# Side-chain changes in a nanobody against Sez_1569

The starting design is a nanobody (VHH) modelled against the UPF0398 protein Sez_1569 of Streptococcus equi subsp. zooepidemicus.

Target sequence: MTAILVTGYRSFELGIFSEKDKRVAIIKKAIKRDLIAYLEEGVDWFIFTGNLGFEQWALEVANDLKKTYPLKTATIFAFETHGSTWNDRNQQHLQQFRATDFVKYSYPSYESPKQLKSYHHFLIHNTDGAYLFYDSEHETRLSYLVAAMKEQPCYPLSFLNFERLNDIADE

Starting design: EVQLVESGGRLVRTGGSLRLSCAASGFTDRIDAMGWFRQAPGKEREVVAAIGREYNWSWHADFVKGRFTISRDNAKNTVYLQMNSLKPEDTAVYYCAAIDKYSEVSDDEFDYWGQGTQVTVSS

Predicted starting complex, target first:
Amino acid sequence: MTAILVTGYRSFELGIFSEKDKRVAIIKKAIKRDLIAYLEEGVDWFIFTGNLGFEQWALEVANDLKKTYPLKTATIFAFETHGSTWNDRNQQHLQQFRATDFVKYSYPSYESPKQLKSYHHFLIHNTDGAYLFYDSEHETRLSYLVAAMKEQPCYPLSFLNFERLNDIADE
Amino acid sequence: EVQLVESGGRLVRTGGSLRLSCAASGFTDRIDAMGWFRQAPGKEREVVAAIGREYNWSWHADFVKGRFTISRDNAKNTVYLQMNSLKPEDTAVYYCAAIDKYSEVSDDEFDYWGQGTQVTVSS
């Protein structure tokens, strides 16, 4: 069993407010190529955290690939309260994460930053590497998880970046 | 509850400059990001720029790159939109908006909105 953690920017951090934004198709094309490369290397699980944006698009790609590849999906939420105040449309996207092959909630609700630190360590220790849409020059709160990953010895990190997306857009 | 109040909209000549301000009040600790939208008469509302509150990210729409700059002053719970090289096409009502830390908008709107400020660019 080989599992890859998949996470990245949220839609609004990218300035993407519609599923019909041309950038979404380009990002999903990149995700498809990268997930296929993982599957051909023997990866059989993709692990999510339940965030909108990149993870949502990656889960959609993974679900399409299930038609061809023997892969499983999991969502490990930090809190049982995750998304509880989201609007109806975002609740529909949340349901896709709740419908993955495995679902776990780490804590009932947020009480302290210590919970998030323990959650990040759990994600890293229960996966064999990570695939992220993240760039340090476009810093978001994802920076804390990335720092924890970089502290872990022998934990492979792969980044989708804006340069590669520009290259794909020009094909 | 979060309240947003824009100011600074006025009539300016083509090529002129203007700075918009948006002050947030109420439960401002709930704000994850703030941004500017605009709507011209008879047109759809469009996003102009956005900026994170606690993290160093921002972006500007392509149609304003190089001319408009979003910035923030967290001590004042305020974001600004510096608008340079104004064109008649920039005439619109400009709205300040904010994203709640515990609610995310994926497609077409932020959680909190101001009432708007009119910017008019004359020939």
């Amino acid at each position: 069993m080989t599992a890859i953690l998949v996470t990245g920017y949220r839609s609004f951090e990218l300035g993407i407010f519609s599923e019909k934004d041309k950038r979404v198709a380009i990002i999903k094309k990149a995700i498809k190529r990268d997930l296929i490369a993982y599957l051909e290397e023997g990866v059989d699980w993709f692990i999510f955290t339940g965030n909108l944006g990149f993870e949502q698009w990656a889960l959609e790609v993974a679900n399409d690939l299930k038609k061809t590849y023997p892969l499983k999906t999991a969502t490990i939420f930090a809190f049982e309260t995750h998304g509880s105040t989201w609007n109806d449309r975002n609740q529909q996207h949340l349901q896709q994460f709740r419908a993955t092959d495995f679902v776990k909630y780490s804590y009932p609700s947020y009480e302290s930053p210590k919970q998030l630190k323990s959650y990040h360590h759990f994600l890293i220790h229960n996966t064999d590497g990570a695939y992220l849409f993240y760039d340090s020059e476009h810093e978001t709160r994802l920076s804390y998880l990335v720092a924890a990953m970089k502290e872990q010895p022998c934990y492979p990190l792969s980044f989708l970046n804006f340069e590669r997306l520009n290259d794909i857009a020009d094909e | 509850e979060v309240q947003l109040v824009e100011s600074g909209g006025r009539l300016v000549r083509t090529g002129g400059s203007l700075r918009l301000s948006c002050a947030a009040s109420g439960f401002t600790d709930r704000i994850d990001a703030m941004g500017w939208f605009r709507q011209a008469p008879g047109k759809e509302r469009e996003v102009v720029a956005a900026i994170g509150r606690e993290y160093n990210w921002s972006w500007h729409a392509d149609f304003v790159k190089g001319r408009f700059t979003i910035s923030r002053d967290n001590a004042k719970n305020t974001v600004y939109l510096q608008m340079n090289s104004l064109k008649p096409e920039d005439t619109a009502v400009y709205y300040c908006a904010a994203i709640d830390k515990y609610s995310e908008v994926s497609d077409d709107e932020f959680d909190y909105w101001g009432q708007g400020t009119q910017v008019t660019v004359s020939s």

Every structure and change in binding described here is predicted, not measured. Numbering runs sequentially along each chain and follows no antibody scheme.

In the binder's CDR2, Tyr55 lies against target Glu139, Thr140, Arg141 and Tyr144, while Trp57 bridges target Phe12 and Glu13 to the His138–Thr140 loop. Binder Trp59 hydrogen-bonds to the backbone of target Phe12 and, with framework Val47, rests on target Phe17. CDR1 Asp32 forms a salt bridge with target Arg10, and CDR3 reaches target Phe12, Phe17, Ser18, Trp86 and Asn90.

## Round 1

Three CDR3 changes come together: lysine 101 to isoleucine, glutamate 104 to serine and aspartate 107 to serine. The lysine grazes target Arg141, the glutamate rests on target Trp86, and the aspartate meets target Phe17 and Ser18.

Carrying these changes, the binder is predicted to attach more firmly, and it becomes the current lead. Ile101 packs against target Arg141, Ser104 brushes target Arg10 and Phe12, and Ser107 has no lasting contact. Removing a positive charge beside an arginine may help, but no single change can be credited.

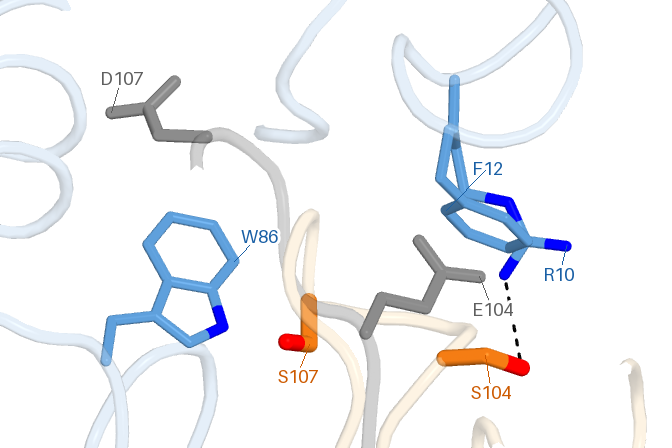
Glutamate 104 and aspartate 107 to serine near target Arg10, Phe12 and Trp86, with the old binder overlaid on the new pose, old side chains gray, new ones orange and target residues blue. Dashes in these pictures mark polar contacts in a single prediction; some don't hold up in repeat predictions, and the text doesn't count them.

## Round 2

In CDR2, the change is tyrosine 55 to phenylalanine. The tyrosine covers target Glu139, Thr140, Arg141 and Tyr144.

By prediction, this may render the binder slightly more potent at binding than the current lead, so it is carried forward. Phe55 keeps the same partners, and binder Glu54 gains a hydrogen bond to target Tyr144. Losing the hydroxyl may let the loop settle a little better.

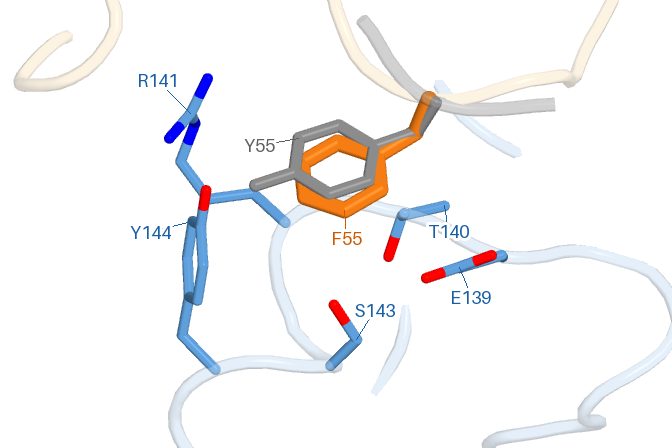
Tyrosine 55 to phenylalanine, with target Glu139, Thr140, Arg141 and Tyr144.

## Round 3

In CDR3, the change is aspartate 108 to glutamine. The aspartate only skims target Phe17 and Asn87.

With glutamine, the predicted hold on the target is about unchanged, and the current lead stays. The pose shifts, and Gln108 hydrogen-bonds to target Ser11 and the backbone of target Leu52. These added bonds bring no evident net gain.

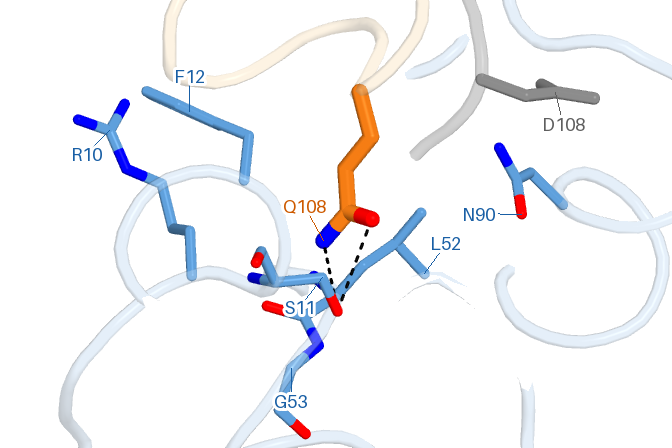
Aspartate 108 to glutamine, overlaid on the new pose, near target Ser11, Leu52 and Asn90.

## Round 4

This round changes phenylalanine 55 to tryptophan. The existing ring spans the target patch from Glu139 to Tyr144.

If this change goes ahead, the current lead is expected to be the better binder, so Phe55 stays. The pose shifts and Trp55 loses target Glu139, while binder Asp32 and Glu54 lose salt bridges to target Arg10 and Arg141, respectively. The larger ring probably cannot fit without displacing its neighbours.

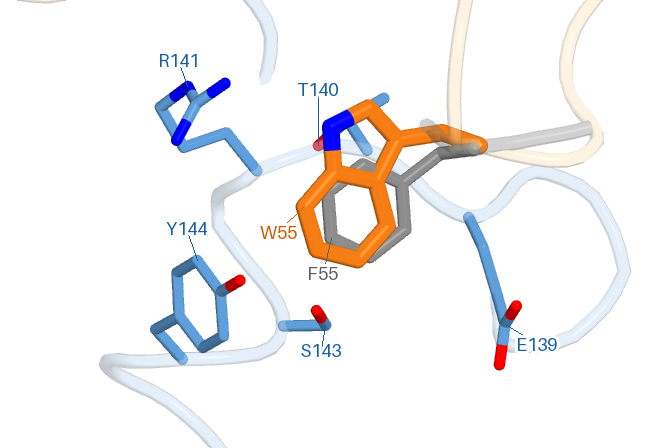
Phenylalanine 55 to tryptophan, with target Glu139, Thr140, Arg141 and Tyr144.

## Round 5

The change is tyrosine 102 to leucine, in CDR3. The tyrosine lies against target Tyr110 and hydrogen-bonds to it.

Carrying leucine, the binder is predicted to attach about as firmly, and the change is set aside. Leu102 touches target Tyr110 and Leu116, so added nonpolar contact may offset the lost hydrogen bond.

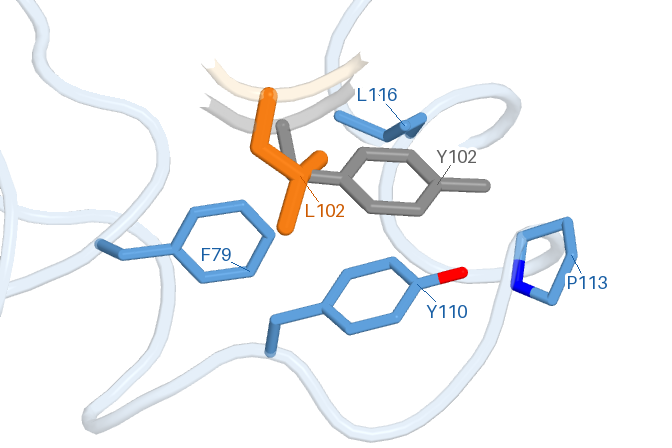
Tyrosine 102 to leucine, with target Phe79, Tyr110, Pro113 and Leu116.

## Round 6

This round combines phenylalanine 55 to tyrosine, isoleucine 101 to lysine and valine 105 to serine. Phe55 covers the target's Glu139–Tyr144 patch, Ile101 meets target Arg141, and CDR3 Val105 grazes target Phe12 and Trp86.

In the model, these changes leave the binder about equally potent at binding, and none is kept. Each new residue retains its predecessor's partners. Binder Glu54 loses its bonds to target Arg141 and Tyr144, while CDR3 gains contacts with target Trp86 and Arg89. Opposing effects may cancel.

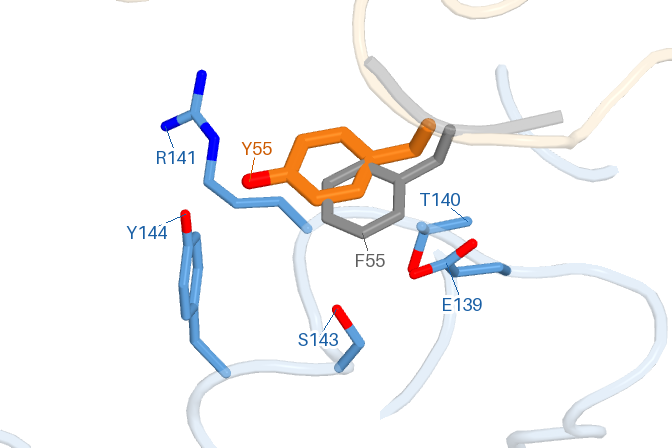
Phenylalanine 55 to tyrosine, with target Glu139, Thr140, Arg141 and Tyr144.

## Round 7

In the binder's CDR3, the change is phenylalanine 110 to tyrosine. In the current lead, this ring only brushes target Phe12.

With tyrosine, the computed hold is essentially unchanged, so phenylalanine stays. The new ring makes equally light contact, suggesting that the hydroxyl is tolerated but has little to do.

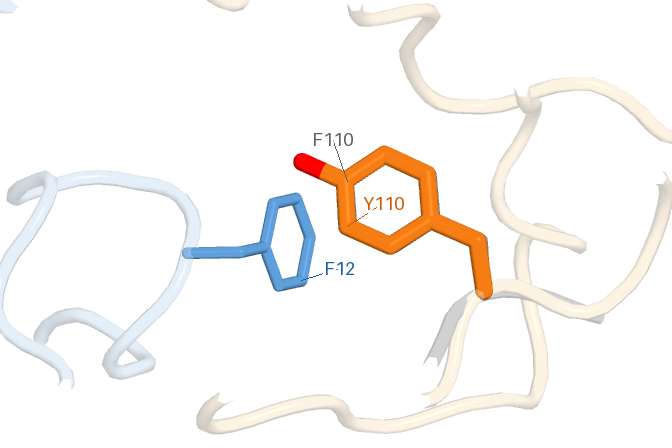
Binder phenylalanine 110 to tyrosine, beside target Phe12.

## Round 8

The change is phenylalanine 55 to glycine, at the ring that meets target Glu139, Thr140, Arg141 and Tyr144.

If this goes ahead, the current lead is predicted to be by far the better binder, and it is retained. Gly55 has no persistent contact and the pose shifts. Binder Glu54 loses its bonds to target Arg141 and Tyr144, and binder Trp57 leaves target Thr140. The side chain at 55 appears to anchor the surrounding loop.

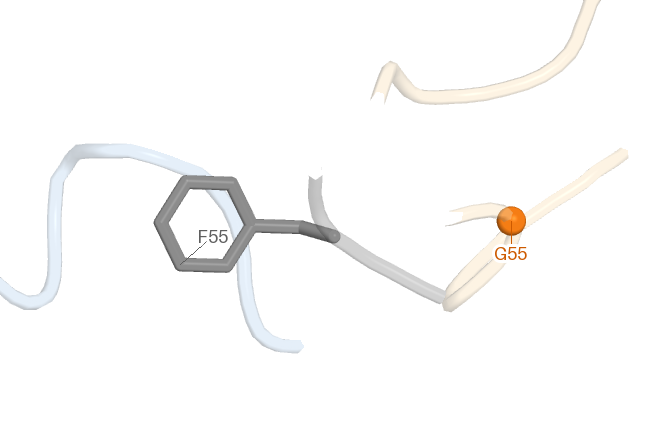
Phenylalanine 55 to glycine, overlaid on the new pose, with no target residue near enough to draw.

## Round 9

Two CDR3 changes come together: valine 105 to serine and serine 106 to glycine. The valine lightly touches target Phe12 and Trp86, and the serine skims target Leu52 and Asn90.

Carrying both, the binder is expected to attach slightly more firmly, and it becomes the current lead. Both new residues graze target Leu52 and Asn90, with Gly106 also near target Ser11. These faint contacts do not explain the gain or show which change supplies it.

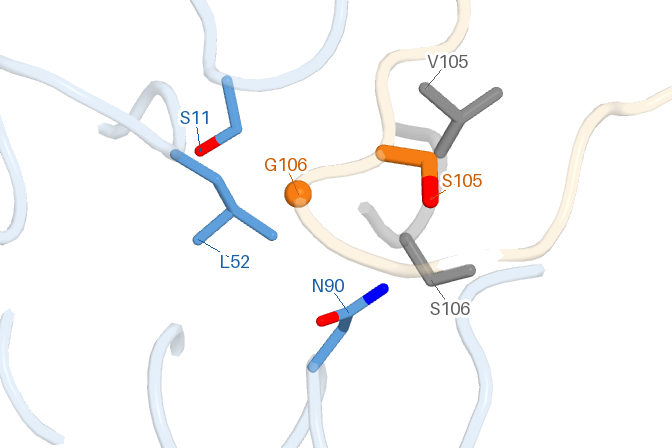
Valine 105 to serine and serine 106 to glycine, overlaid on the new pose, near target Ser11, Leu52 and Asn90.

## Round 10

The change is tyrosine 102 to proline. The tyrosine currently rests against target Tyr110.

Proline is predicted to render the binder more potent at binding than the current lead, and it is carried forward. Pro102 keeps that contact, and binder Gly106 gains backbone-to-backbone hydrogen bonds with target Ser11 and Phe12, although binder Phe110 leaves target Phe17. Leucine made little difference in an earlier lead, so proline's restricted backbone may be helping to shape CDR3.

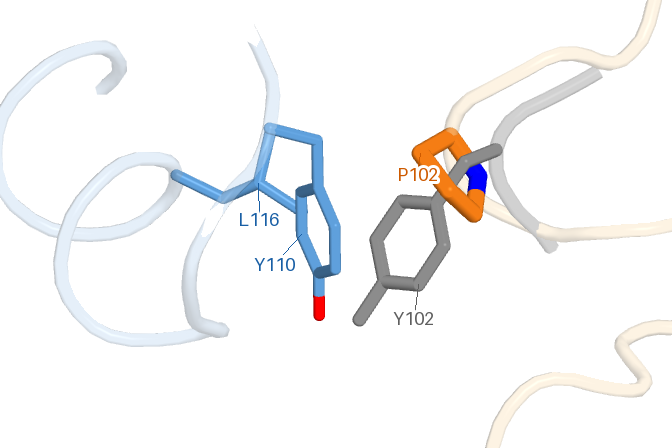
Tyrosine 102 to proline, with target Tyr110 and Leu116.

## Round 11

In CDR1, the change is aspartate 32 to tyrosine. The aspartate forms salt bridges with target Arg10 and Arg141 while sitting near the like charge of target Glu13.

With tyrosine, the predicted hold loosens, so Asp32 stays. Tyr32 packs against target Phe12, Glu13 and Arg141, hydrogen-bonding to the glutamate and the arginine's backbone. Binder Glu54 also loses its salt bridge. The new contacts apparently cannot replace the charge pairing.

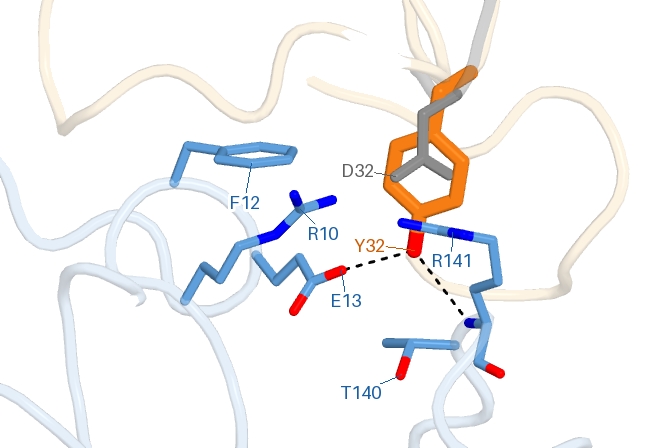
Aspartate 32 to tyrosine, with target Arg10, Phe12, Glu13 and Arg141.

## Round 12

This round changes serine 105 to glutamate. The serine now nestles against target Trp86 and Asn90.

If this goes ahead, the current lead will probably be the better binder, though the prediction is uncertain. Ser105 is kept. Glu105 lies against target Phe79 instead, and binder Pro102 loses target Tyr110. The longer, charged side chain may pull CDR3 out of its arrangement.

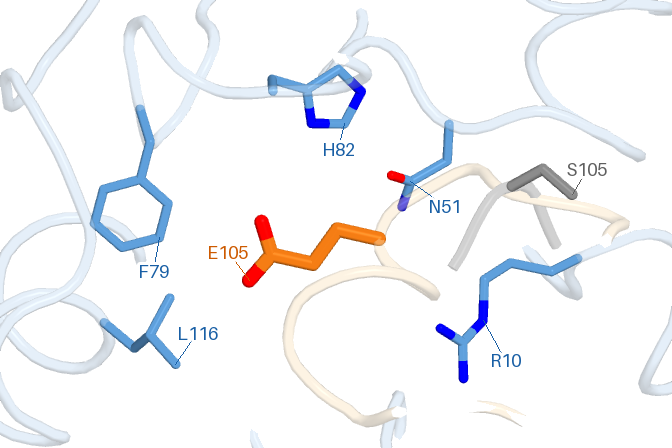
Serine 105 to glutamate, overlaid on the new pose, near target Arg10, Asn51 and Phe79.

## Round 13

The change is phenylalanine 55 to glutamate. The ring covers the target's Glu139–Tyr144 patch, including Arg141.

Carrying glutamate, the binder is predicted to attach far less firmly, and the current lead stands. Glu55 forms a salt bridge with target Arg141, but binder Glu54 loses its own, and position 55 no longer reaches target Glu139 or Tyr144. The acid likely competes with its neighbour and may be repelled by target Glu139.

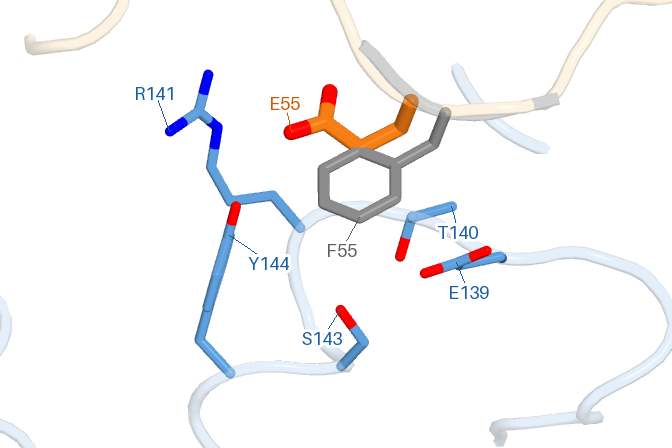
Phenylalanine 55 to glutamate, with target Glu139, Thr140, Arg141 and Tyr144.

## Round 14

The change is phenylalanine 55 to lysine, replacing the same ring on the same target patch.

By prediction, lysine may leave the binder about as potent at binding as the current lead, which stays. Lys55 keeps all the ring's partners, adding a salt bridge to target Glu139 and a hydrogen bond to target Ser143, while binder Asp32 loses its bridge to target Arg141. Its long hydrocarbon stem seems to stand in for the ring, suggesting that coverage matters more than aromaticity.

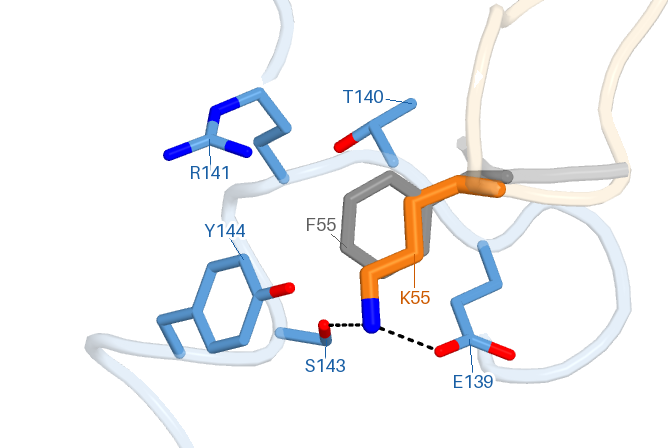
Phenylalanine 55 to lysine, with target Glu139, Arg141, Ser143 and Tyr144.

## Round 15

In CDR3, the change is glutamate 109 to valine. The glutamate lies against target Trp86 and Asn87 and hydrogen-bonds to target Asn87 and Asn90.

With valine, the modelled hold loosens, and the change is dropped. Val109 only grazes the two asparagines, and binder Ser103 and Gly106 lose backbone bonds to target Trp86 and Ser11, respectively. A short nonpolar side chain cannot accept the hydrogen bonds that probably steady this loop.

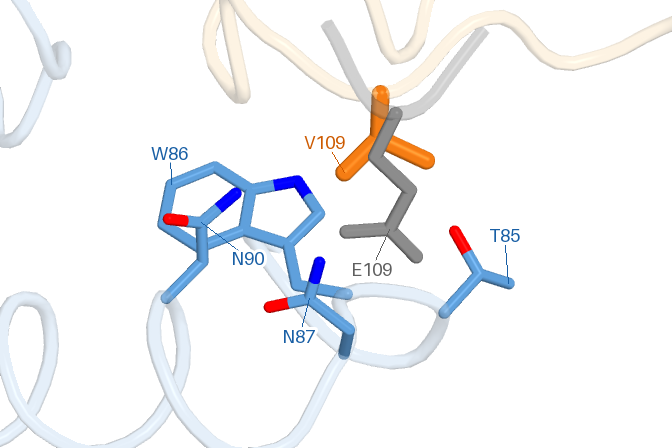
Glutamate 109 to valine, with target Thr85, Trp86, Asn87 and Asn90.

## Round 16

This round pairs glutamate 54 to methionine with serine 104 to tryptophan. Glu54 forms a salt bridge with target Arg141 and a hydrogen bond with target Tyr144, while Ser104 brushes target Arg10, Phe12 and Trp86.

If both go ahead, the current lead is expected to be roughly matched as a binder, so neither is kept. The pose shifts, and neither new residue finds a stable partner. Binder Asn56 and Trp57 gain contacts with target Glu139, which may compensate for the lost bonds.

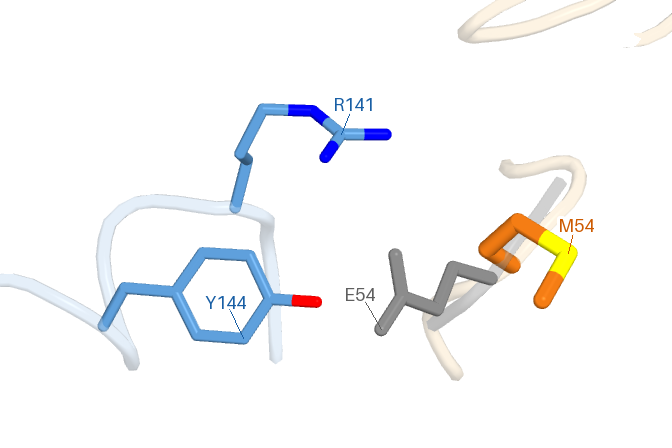
Glutamate 54 to methionine, with target Arg141 and Tyr144.

## Round 17

The change is phenylalanine 55 to tyrosine, this time alone. The ring touches target Glu139, Thr140, Arg141 and Tyr144.

Carrying tyrosine, the binder is predicted to attach less firmly, and Phe55 stays. Tyr55 loses target Tyr144, and binder Glu54 loses its salt bridge to target Arg141. The hydroxyl may disturb how CDR2 sits, consistent with round 2. The accompanying changes in round 6 could have masked such a cost.

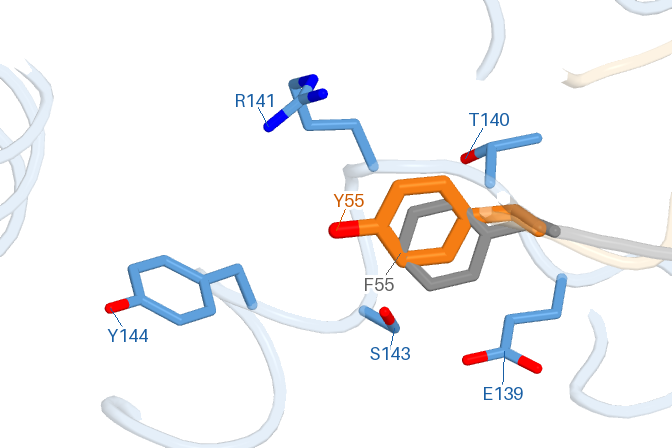
Phenylalanine 55 to tyrosine, beside target Glu139, Thr140, Arg141 and Tyr144.

## Round 18

This round combines phenylalanine 55 to tyrosine with glycine 106 to serine. The ring covers the target's Glu139–Tyr144 patch, and the glycine bonds backbone to backbone with target Ser11 and Phe12.

The pair is predicted to render the binder far less potent at binding than the current lead, which stays. Tyr55 again misses target Tyr144, and Ser106 trades the backbone bonds for a hydrogen bond to target Arg10. The drop exceeds that for tyrosine alone, suggesting that a side chain at 106 obstructs the close backbone approach.

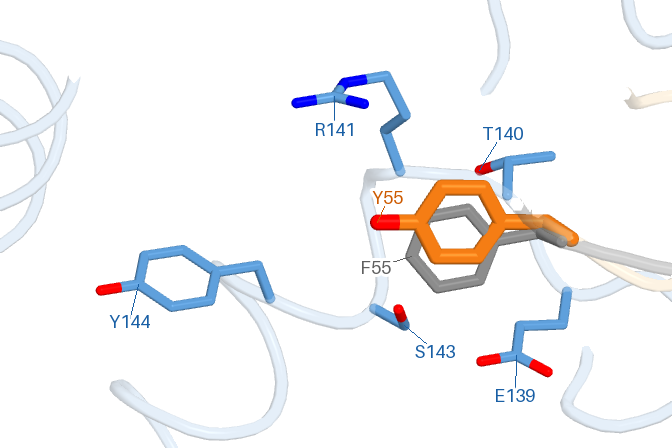
Phenylalanine 55 to tyrosine, near target Glu139, Thr140, Arg141 and Tyr144.

## The best design and what the target favors

The best design is the lead from round 10, predicted to bind far better than the start, with a confidently modelled interface. It carries Phe55, Ile101, Pro102, Ser104, Ser105, Gly106 and Ser107.

Final design: EVQLVESGGRLVRTGGSLRLSCAASGFTDRIDAMGWFRQAPGKEREVVAAIGREFNWSWHADFVKGRFTISRDNAKNTVYLQMNSLKPEDTAVYYCAAIDIPSSSGSDEFDYWGQGTQVTVSS

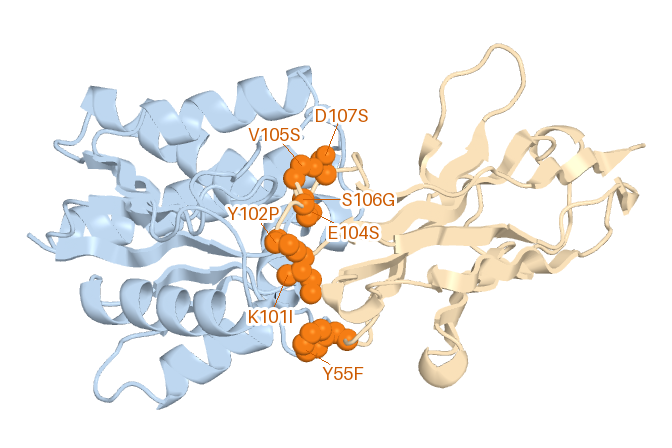
The whole final complex, with the target pale blue, the binder pale orange and side chains that differ from the start as orange spheres.

The predictions favor a side chain at binder position 55 that covers target Glu139, Thr140, Arg141 and Tyr144. Phenylalanine does this, and lysine does about as well. They also favor aspartate at 32, facing target Arg10 and Arg141, and glutamate at 109, facing target Asn87 and Asn90. Binder Val47, Trp57, Trp59 and Ile99 supply nonpolar packing around target Phe12 and Phe17, though none is varied here.

In CDR3, the predictions favor proline at 102 and glycine at 106, a combination that appears to bring the backbone against target Ser11 and Phe12. Isoleucine at 101 and serines at 104, 105 and 107 belong to favored combinations, with their separate contributions unresolved. The substitutions at binder positions 108 and 110 make little difference.

The predictions argue most strongly against glycine or glutamate at 55, and against tyrosine there combined with serine at 106. They also disfavor tryptophan or tyrosine at 55, tyrosine at 32, valine at 109 and probably glutamate at 105.